The site on this TPM domain-containing protein, from unclassified Candidatus Omnitrophota, poses a problem of mixed chemistry. Greasy side chains and a β-strand lie among acidic and basic residues, so a binder has to cover hydrophobic surface without stranding the polar groups around it.

Target sequence: MKIVRSSEPVLFFSKKEKEKILHAIEAAEGKTSGEIRVHLERKVKDDIMAHAKEVFERMGMAKTERRNGVLIFMGVKSKRFVVIGDQGIHEQVPAGFWDEVVSEMTSCFRRDEFAEGLSRGILKIGEQLAQIFPHEVGDVNELSDGISYS

Starting nanobody sequence: QVQLVESGGGSVQAGGSLRLSCAASGSTLSTYSVGWFRQAPGKEREGVAALYGSSGRTYYANSVKGRFTVSLDNAKNTVYLQMNSLKPEDTALYYCAALKYYSDGRYIALSDGYWGQGTQVTVSA

Structure prediction before any mutation:
């Protein structure tokens, strides 16, 4: 049965789906000092890359000391998305890593499995970041706002 | 805006070769990360090879390194996957994707881009 979804960002995911996504962020960030966030946008500007970069910076994600933030940016009307990573990450990940993350998420999204796709993408990013930026004793992740909306 | 058409699939015996083509229309591929992906029955889709258009850097899955080569012909707006020394485990639906690639020296970003319909490759023992 196909799930009917709102084009309002805060209503796009059910409560259960939001919990699944937030759990994946928490699990991933428990393994790494890197920051992983999801942003849902009502309508994407013509240049989705520039829009994702603008949001990344507006969220303060560019301020990490190690430049190790990743944002998954999704337009809910078009159901298009971007994965954007900061300099500290993309200089150290294997070639093809971002392609594999995006490919796995796209496969799920084409089956209308958006929460599953986000969860799998987040966990894959987290596993890679754990190798590059392992979680340090005393690190505290604040995940109450791991999904943002505009 | 970009349409991708794969061709070149078929049946071949183990040890043989095939060359897949991914022809694009609507926009040039030089601003995209163009990749080949495959999905065997009952398995998840996996990335096989990719070419980052702006940098020319390539990627290969470990299972195909040394056997597969990806290339771009800008004049024909076509990406190729040369597959040599084919094995039965290479049997899959192969398809290309053009993922919009962005880098400004600080950020790298990939979007969900455009996907072809796929071309079947079957490798007999």
């Amino acid at each position: 049965m196909k799930i009917v979804r709102s084009s309002e960002p805060v209503l796009f995911f059910s409560k259960k789906e939001k919990e699944k996504i937030l759990h994946a962020i928490e699990a991933a960030e428990g393994k790494t000092s890197g920051e992983i966030r999801v942003h849902l946008e009502r309508k994407v500007k013509d240049d989705i890359m520039a829009h994702a970069k603008e949001v990344f910076e507006r969220m303060g994600m560019a301020k990490t000391e190690r430049r190790n933030g990743v944002l998954i940016f999704m337009g809910v009307k078009s159901k298009r998305f971007v994965v954007i990573g900061d300099q500290g990450i993309h200089e150290q990940v294997p070639a093809g890593f971002w392609d594999e993350v995006v490919s796995e998420m796209t496969s799920c999204f084409r089956r209308d499995e958006f929460a599953e796709g986000l969860s799998r993408g987040i966990l894959k990013i987290g596993e890679q970041l754990a190798q590059i930026f392992p979680h340090e004793v005393g690190d505290v992740n604040e995940l109450s706002d791991g999904i943002s909306y505009s | 805006q970009v349409q991708l058409v794969e061709s070149g699939g078929g049946s071949v015996q183990a040890g043989g070769s095939l060359r897949l083509s991914c022809a694009a229309s609507g926009s040039t591929l030089s601003t995209y990360s163009v990749g080949w992906f495959r999905q065997a029955p009952g398995k998840e889709r996996e990335g096989v090879a990719a070419l980052y258009g702006s940098s020319g850097r390539t990627y290969y899955a470990n299972s195909v390194k040394g056997r597969f080569t990806v290339s771009l012909d800008n004049a024909k707006n076509t990406v190729y996957l040369q597959m040599n020394s084919l094995k039965p485990e290479d049997t899959a639906l192969y398809y290309c994707a053009a993922l919009k690639y962005y880098s400004d020296g600080r950020y790298i970003a990939l979007s969900d881009g455009y996907w072809g319909q796929g071309t079947q490759v079957t490798v007999s023992a």

Numbering runs sequentially along each chain rather than by an antibody scheme. Every structure and binding effect here was predicted by computer, not measured.

The starting nanobody engaged the site mainly through CDR3, whose backbone paired with the target's strand at Phe81, Val83 and Gly85. Each design was made from the incumbent, the best design up to that point, and compared with it.

## Design 1: position 106

The edit was arginine 106 to leucine, in CDR3. The arginine formed a salt bridge with the target's Asp86, hydrogen-bonded to the backbone at Ala62 and Gln87, and lay against the like-charged Arg67. Predicted affinity fell sharply. The variant could not be placed reliably, perhaps because leucine could not replace the side chain's polar bonds in this arrangement.

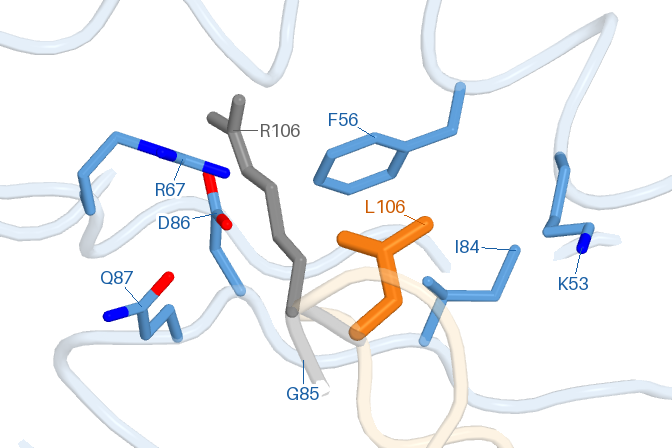
Arginine 106 to leucine near the target's Arg67, Asp86 and Gln87, with the old side chain gray, the new one orange and target residues blue. These views use one predicted model apiece and draw its polar contacts as dashes; the text follows the consensus of the predictions, so the two can differ.

## Design 2: position 101

Tyrosine 101 to glutamine changed a CDR3 residue with no consistent target contact. The edit was expected to hurt, and the binding mode became uncertain. The contacts did not explain this.

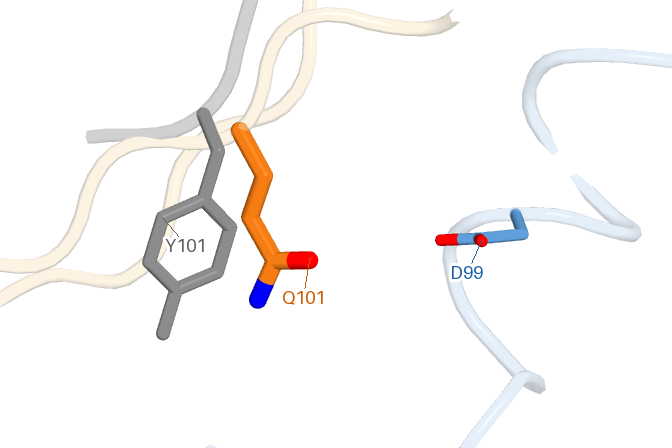
Tyrosine 101 to glutamine, with the target's Asp99.

## Design 3: position 107

Tyrosine 107 to phenylalanine altered a CDR3 ring that rested against the target's Lys53, Phe56, Glu57, Ile84 and Asp86 and hydrogen-bonded to Glu57. The modelled interface deteriorated badly, leaving no dependable placement. Since only the hydroxyl was removed, its bond to Glu57 probably mattered.

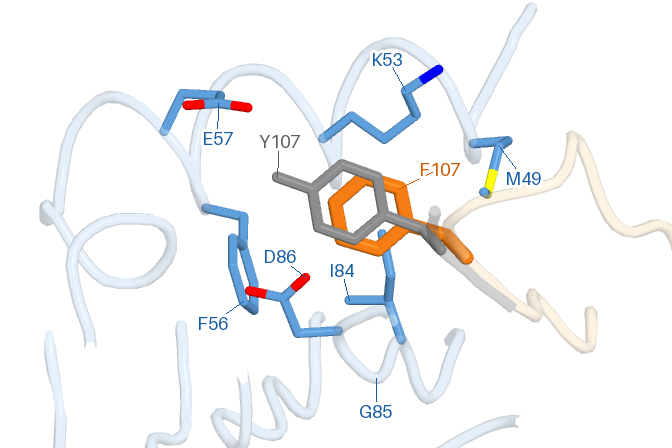
Tyrosine 107 to phenylalanine among the target's Lys53, Phe56, Glu57 and Ile84.

## Design 4: position 33

In CDR1, serine 33 to proline replaced a hydrogen-bond partner of the target's Asp99. This was expected to be a much weaker binder, and its position was unresolved. Proline cannot donate a hydrogen bond and may also have distorted the backbone.

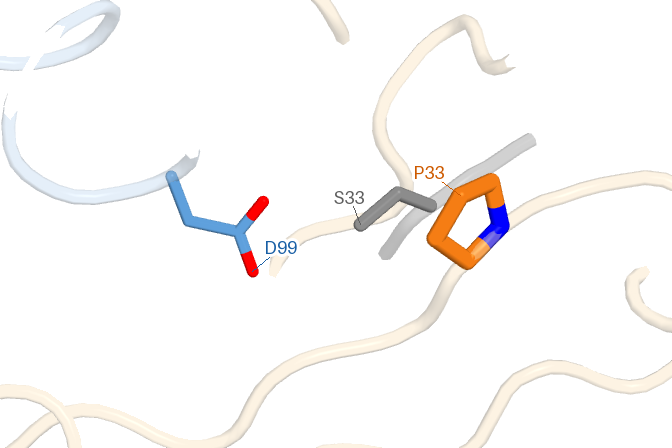
Serine 33 to proline, beside the target's Asp99.

## Design 5: position 104

Aspartate 104 to glutamine neutralized the CDR3 residue that formed a salt bridge with the target's Lys53. Predicted affinity fell steeply. No trustworthy complex emerged, suggesting that a neutral amide was a poor substitute for the charge.

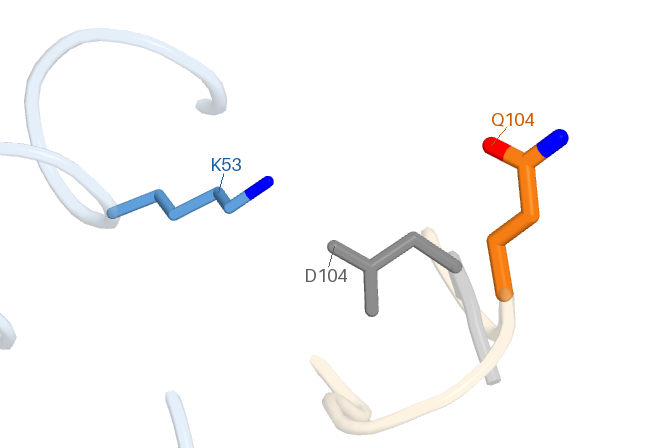
Aspartate 104 to glutamine, beside the target's Lys53.

## Design 6: positions 59, 102 and 110

This design combined tyrosine 59 to histidine in CDR2 with tyrosine 102 to arginine and leucine 110 to glutamine in CDR3. Tyr59 grazed the target's Glu100, and Tyr102 lay against its Met49. Leu110 paired backbones with the target's Val83 and nestled against Trp98, Asp99 and Val102.

Together the edits were expected to hurt severely, and the binder found no settled position. Putting polar groups against hydrophobic surface was a plausible cause, but no single edit could be blamed.

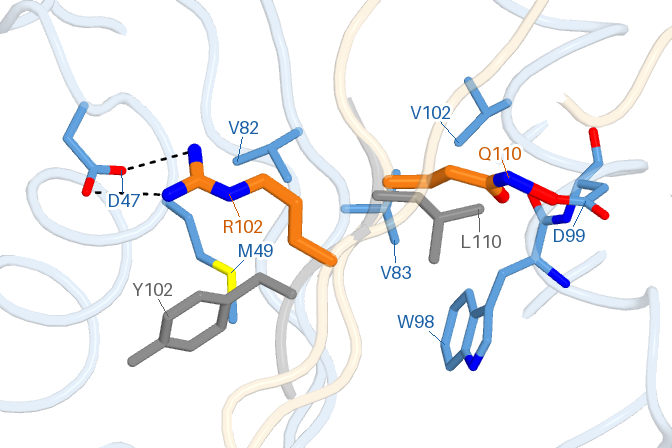
Leucine 110 to glutamine and tyrosine 102 to arginine, with the target's Met49, Val83, Trp98 and Val102.

## Design 7: position 108

Isoleucine 108 to glutamate changed a CDR3 residue that sat against the target's His90 and Trp98 and paired backbones with Gly85. The modelled interface deteriorated greatly, with no reliable geometry. Burying a carboxylate against those rings was probably costly.

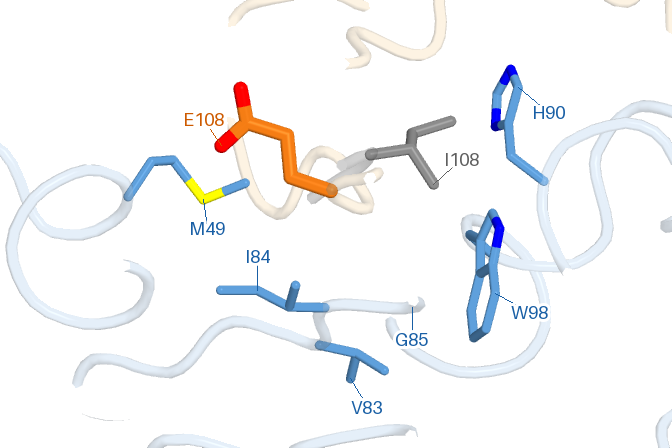
Isoleucine 108 to glutamate near the target's Gly85, His90 and Trp98.

## Design 8: position 108

Isoleucine 108 to histidine offered a ring to the same target residues, His90 and Trp98. A far weaker binder was predicted, again of uncertain placement. The flat, polar imidazole apparently could not stand in for a branched hydrocarbon.

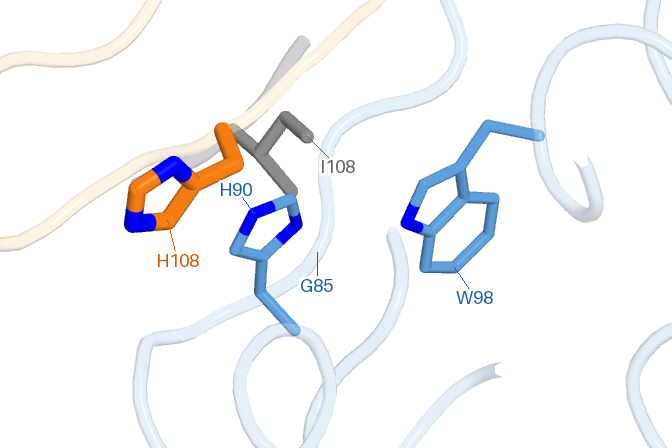
Isoleucine 108 to histidine, with the target's Gly85, His90 and Trp98.

## Design 9: position 108

Isoleucine 108 to threonine kept β-branching beside the target's His90 and Trp98, in a smaller side chain bearing a hydroxyl. Predicted affinity fell a long way, and the complex was poorly defined. All the replacements tried here were more polar than isoleucine, which suggested a need for hydrophobic bulk.

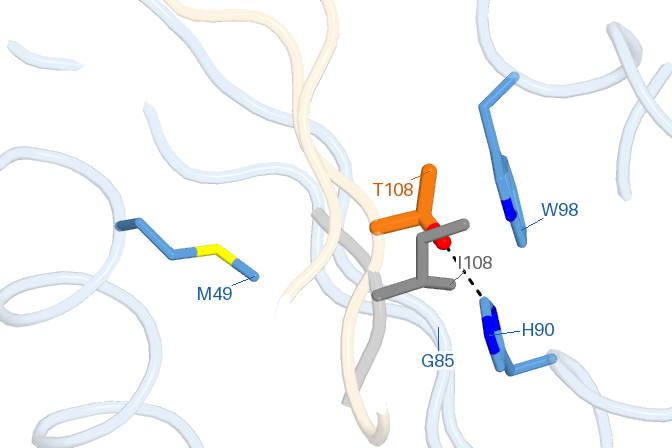
Isoleucine 108 to threonine, with the target's Met49, His90 and Trp98.

## Design 10: position 111

Serine 111 to arginine enlarged a CDR3 residue that only brushed the target's Met49, Arg80, Phe81, Val82 and Val102. The edit was expected to hurt. With no credible placement to inspect, crowding and repulsion from the target's Arg80 remained guesses.

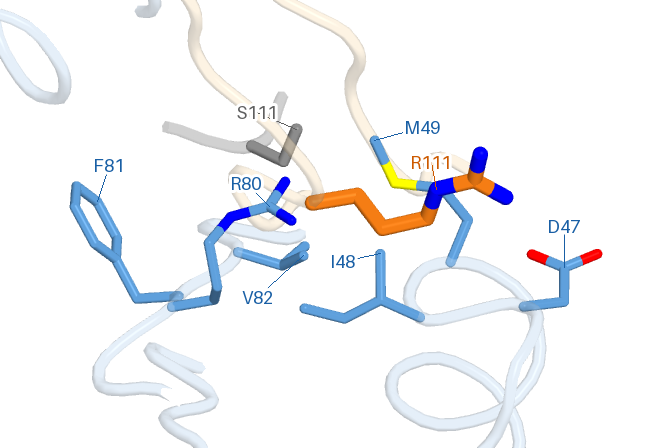
Serine 111 to arginine, with the variant laid onto the earlier design's pose near the target's Met49, Arg80, Phe81 and Val82.

## Design 11: positions 57, 100 and 106

Arginine 57 to serine in CDR2 accompanied lysine 100 to glycine and arginine 106 to leucine in CDR3. Arg57 skimmed the target's Ala95 and Lys100 its Met49, while Arg106 held the salt bridge to Asp86 beside the target's Arg67.

The modelled interface improved greatly, and this design became the incumbent, carrying all three edits forward. The binder adopted a different pose. Ser57 and Gly100 made no lasting target contact, but Leu106 lay against the target's Lys53, Phe56, Ile84 and Asp86, where Tyr107 had been.

Leucine suits a patch formed by an aromatic ring, an isoleucine and a lysine's hydrocarbon stem. Yet the same edit alone had been very unfavorable, so the gain needed at least one companion. Glycine may have let the loop rearrange, though no variant isolated its role.

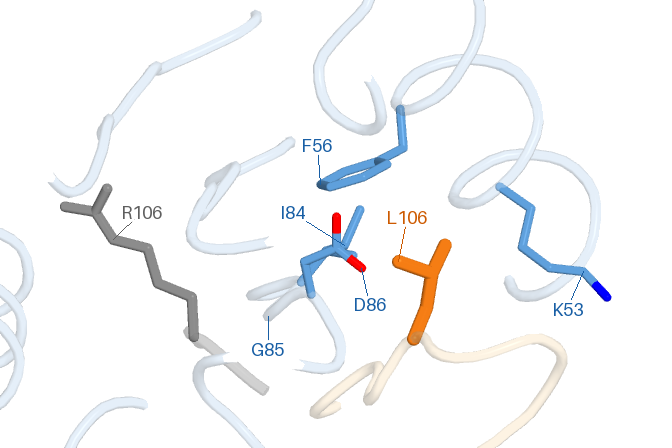
Arginine 106 to leucine, with the old binder laid onto the new pose beside the target's Lys53, Phe56, Ile84 and Asp86.

## Design 12: position 99

Leucine 99 to alanine shortened a CDR3 side chain that leaned on the target's Asp99. Predicted affinity fell. Alanine hardly reached that aspartate, and the binder's Ser54 lost its hydrogen bond to the target's His90. New contacts from Tyr59 to the target's Ala95 and from Ile108 to its Lys53 apparently did not compensate.

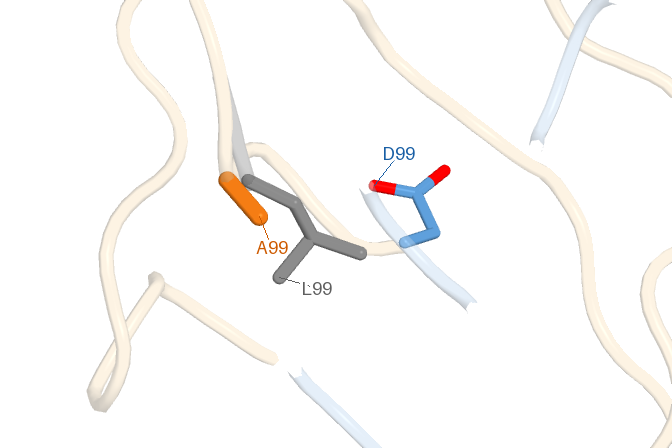
Leucine 99 to alanine, beside the target's Asp99.

## Design 13: position 101

Tyrosine 101 to glutamine returned in the new pose, where the tyrosine touched the target's Met49. This was expected to be a stronger binder, and it became the incumbent. Glutamine kept the Met49 contact, and the binder's Ile108 gained one with the target's Lys53. The slimmer side chain may have let the loop settle, though the Ile108 contact had also appeared in design 12 and was not a sufficient explanation. The contrast with design 2 showed how much an edit's effect depended on its context.

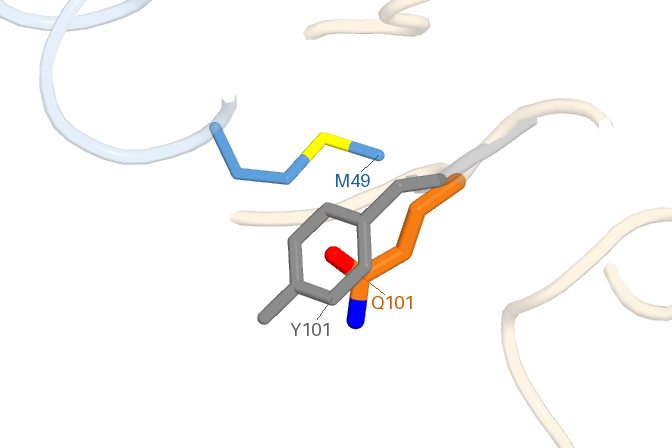
Tyrosine 101 to glutamine, beside the target's Met49.

## Design 14: position 106

Leucine 106 to aspartate put a charge on the residue lying against the target's Lys53, Phe56, Ile84 and Asp86. The modelled interface deteriorated drastically, and no placement was convincing. Aspartate probably sacrificed hydrophobic burial and was repelled by the target's Asp86.

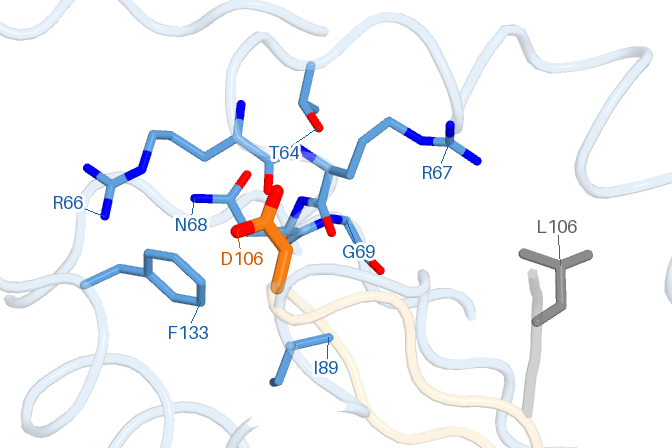
Leucine 106 to aspartate, with the variant laid onto the earlier design's pose and the target's Arg66, Arg67, Asn68 and Ile89 drawn.

## Design 15: position 113

Glycine 113 to proline altered a residue near the end of CDR3 that had no regular target contact. Predicted affinity rose, and the proline was carried into the new incumbent. It made no steady contact either, and the binder's Asp112 lost some packing against the target's Arg80 while keeping the salt bridge. The contacts did not account for the gain; proline may have stiffened the loop in a useful shape.

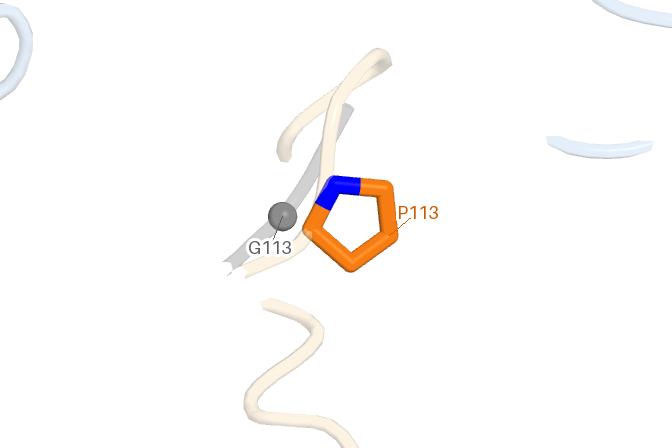
Glycine 113 to proline, with no target residue close enough to be drawn.

## Design 16: position 112

Aspartate 112 to glutamate lengthened the CDR3 partner in the salt bridge with the target's Arg80. Predicted affinity was essentially unchanged, so the incumbent stayed. Glutamate kept the bridge and added packing against Arg80, suggesting that either acid could serve.

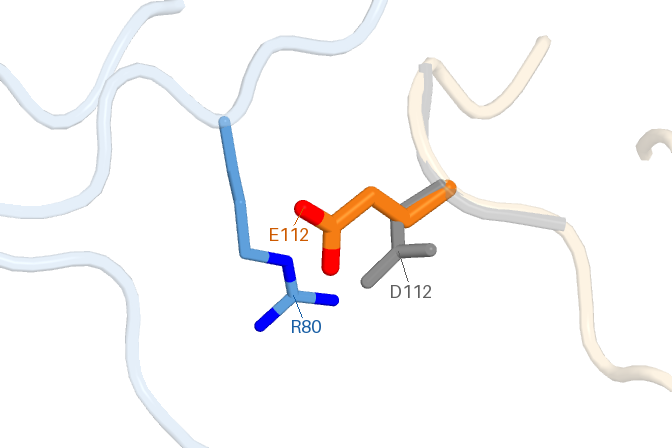
Aspartate 112 to glutamate, beside the target's Arg80.

## Design 17: position 105

Glycine 105 to aspartate added a side chain where CDR3 paired backbones with the target's Gln87. The result was expected to be a weaker binder.

Aspartate kept that bond and gained a salt bridge to the target's Arg67, packing against Gln87 and a backbone hydrogen bond to His90. The binder's Tyr52 also bonded to the target's Asp99. However, Ser54, Leu99 and Ala109 lost their respective contacts with the target's His90, Asp99 and Trp98. Accommodating the side chain probably disturbed more than the new bonds repaid.

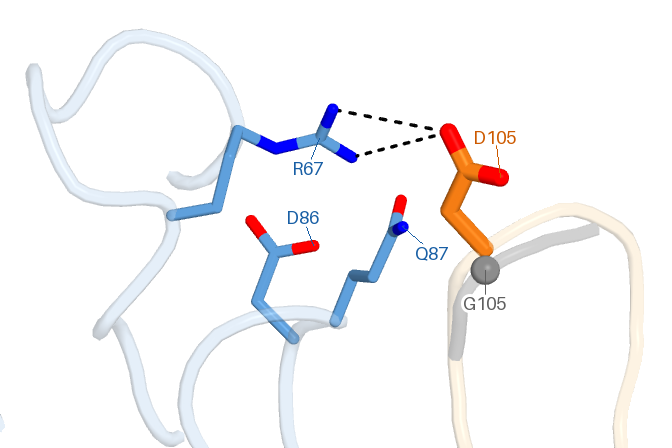
Glycine 105 to aspartate near the target's Arg67, Asp86 and Gln87.

## Design 18: position 32

Tyrosine 32 to arginine changed a CDR1 residue in only glancing contact with the target's Met49. Predicted affinity fell heavily. Arginine found no stable target partner, and the binder's Leu110 lost its contact with Met49. The tyrosine may have propped up CDR3, since its own contact seemed too slight to explain the loss.

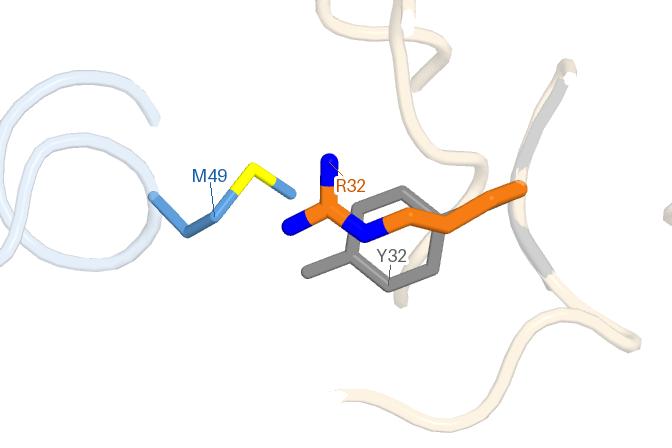
Tyrosine 32 to arginine, near the target's Met49.

## What the target wants

The best design overall was design 15, expected to be a much stronger binder than the starting nanobody, with a confidently modelled interface. It carried arginine 57 to serine, lysine 100 to glycine, tyrosine 101 to glutamine, arginine 106 to leucine and glycine 113 to proline.

Final sequence: QVQLVESGGGSVQAGGSLRLSCAASGSTLSTYSVGWFRQAPGKEREGVAALYGSSGSTYYANSVKGRFTVSLDNAKNTVYLQMNSLKPEDTALYYCAALGQYSDGLYIALSDPYWGQGTQVTVSA

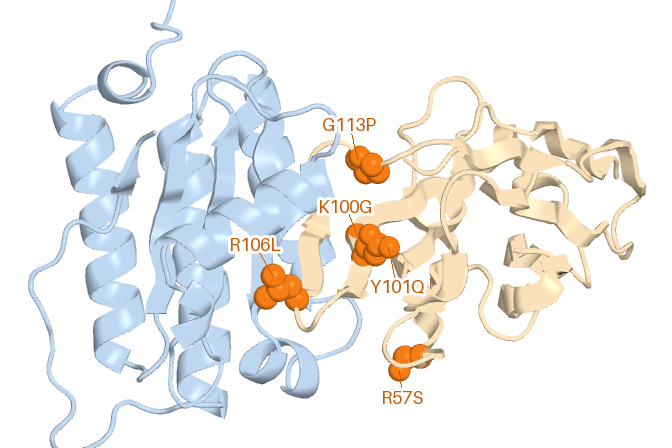
The whole final complex, with the target pale blue, the binder pale orange and side chains that differ from the start as orange spheres.

The predictions favored a CDR3 laid along the target's strand, with binder residues 107, 109 and 111 pairing backbones with Gly85, Val83 and Phe81. This register was shifted by one residue from the start, so the early results at positions 107 to 111 described different surroundings.

Hydrophobic side chains carried the modelled core. Leu106 covered the target's Phe56 and Ile84, Ile108 met its Met49, Ala52, Val82 and Ile84, and Leu110 met its Ile48 and Met49. On the strand's other side, Tyr107 lay against the target's His90 and Trp98 and hydrogen-bonded to Asp99. At the edges, the predictions favored an acid at 104 for the target's Lys53 and accepted either acid at 112 for its Arg80.

Around that core they favored Tyr32, Leu99, Gln101, Gly105 and Pro113 in the binder, along with the Ser57 and Gly100 that came with the new pose. They disfavored polar or charged side chains on the target's Phe56 and Trp98 patches, and an added salt bridge to its Arg67 that came at the cost of existing contacts.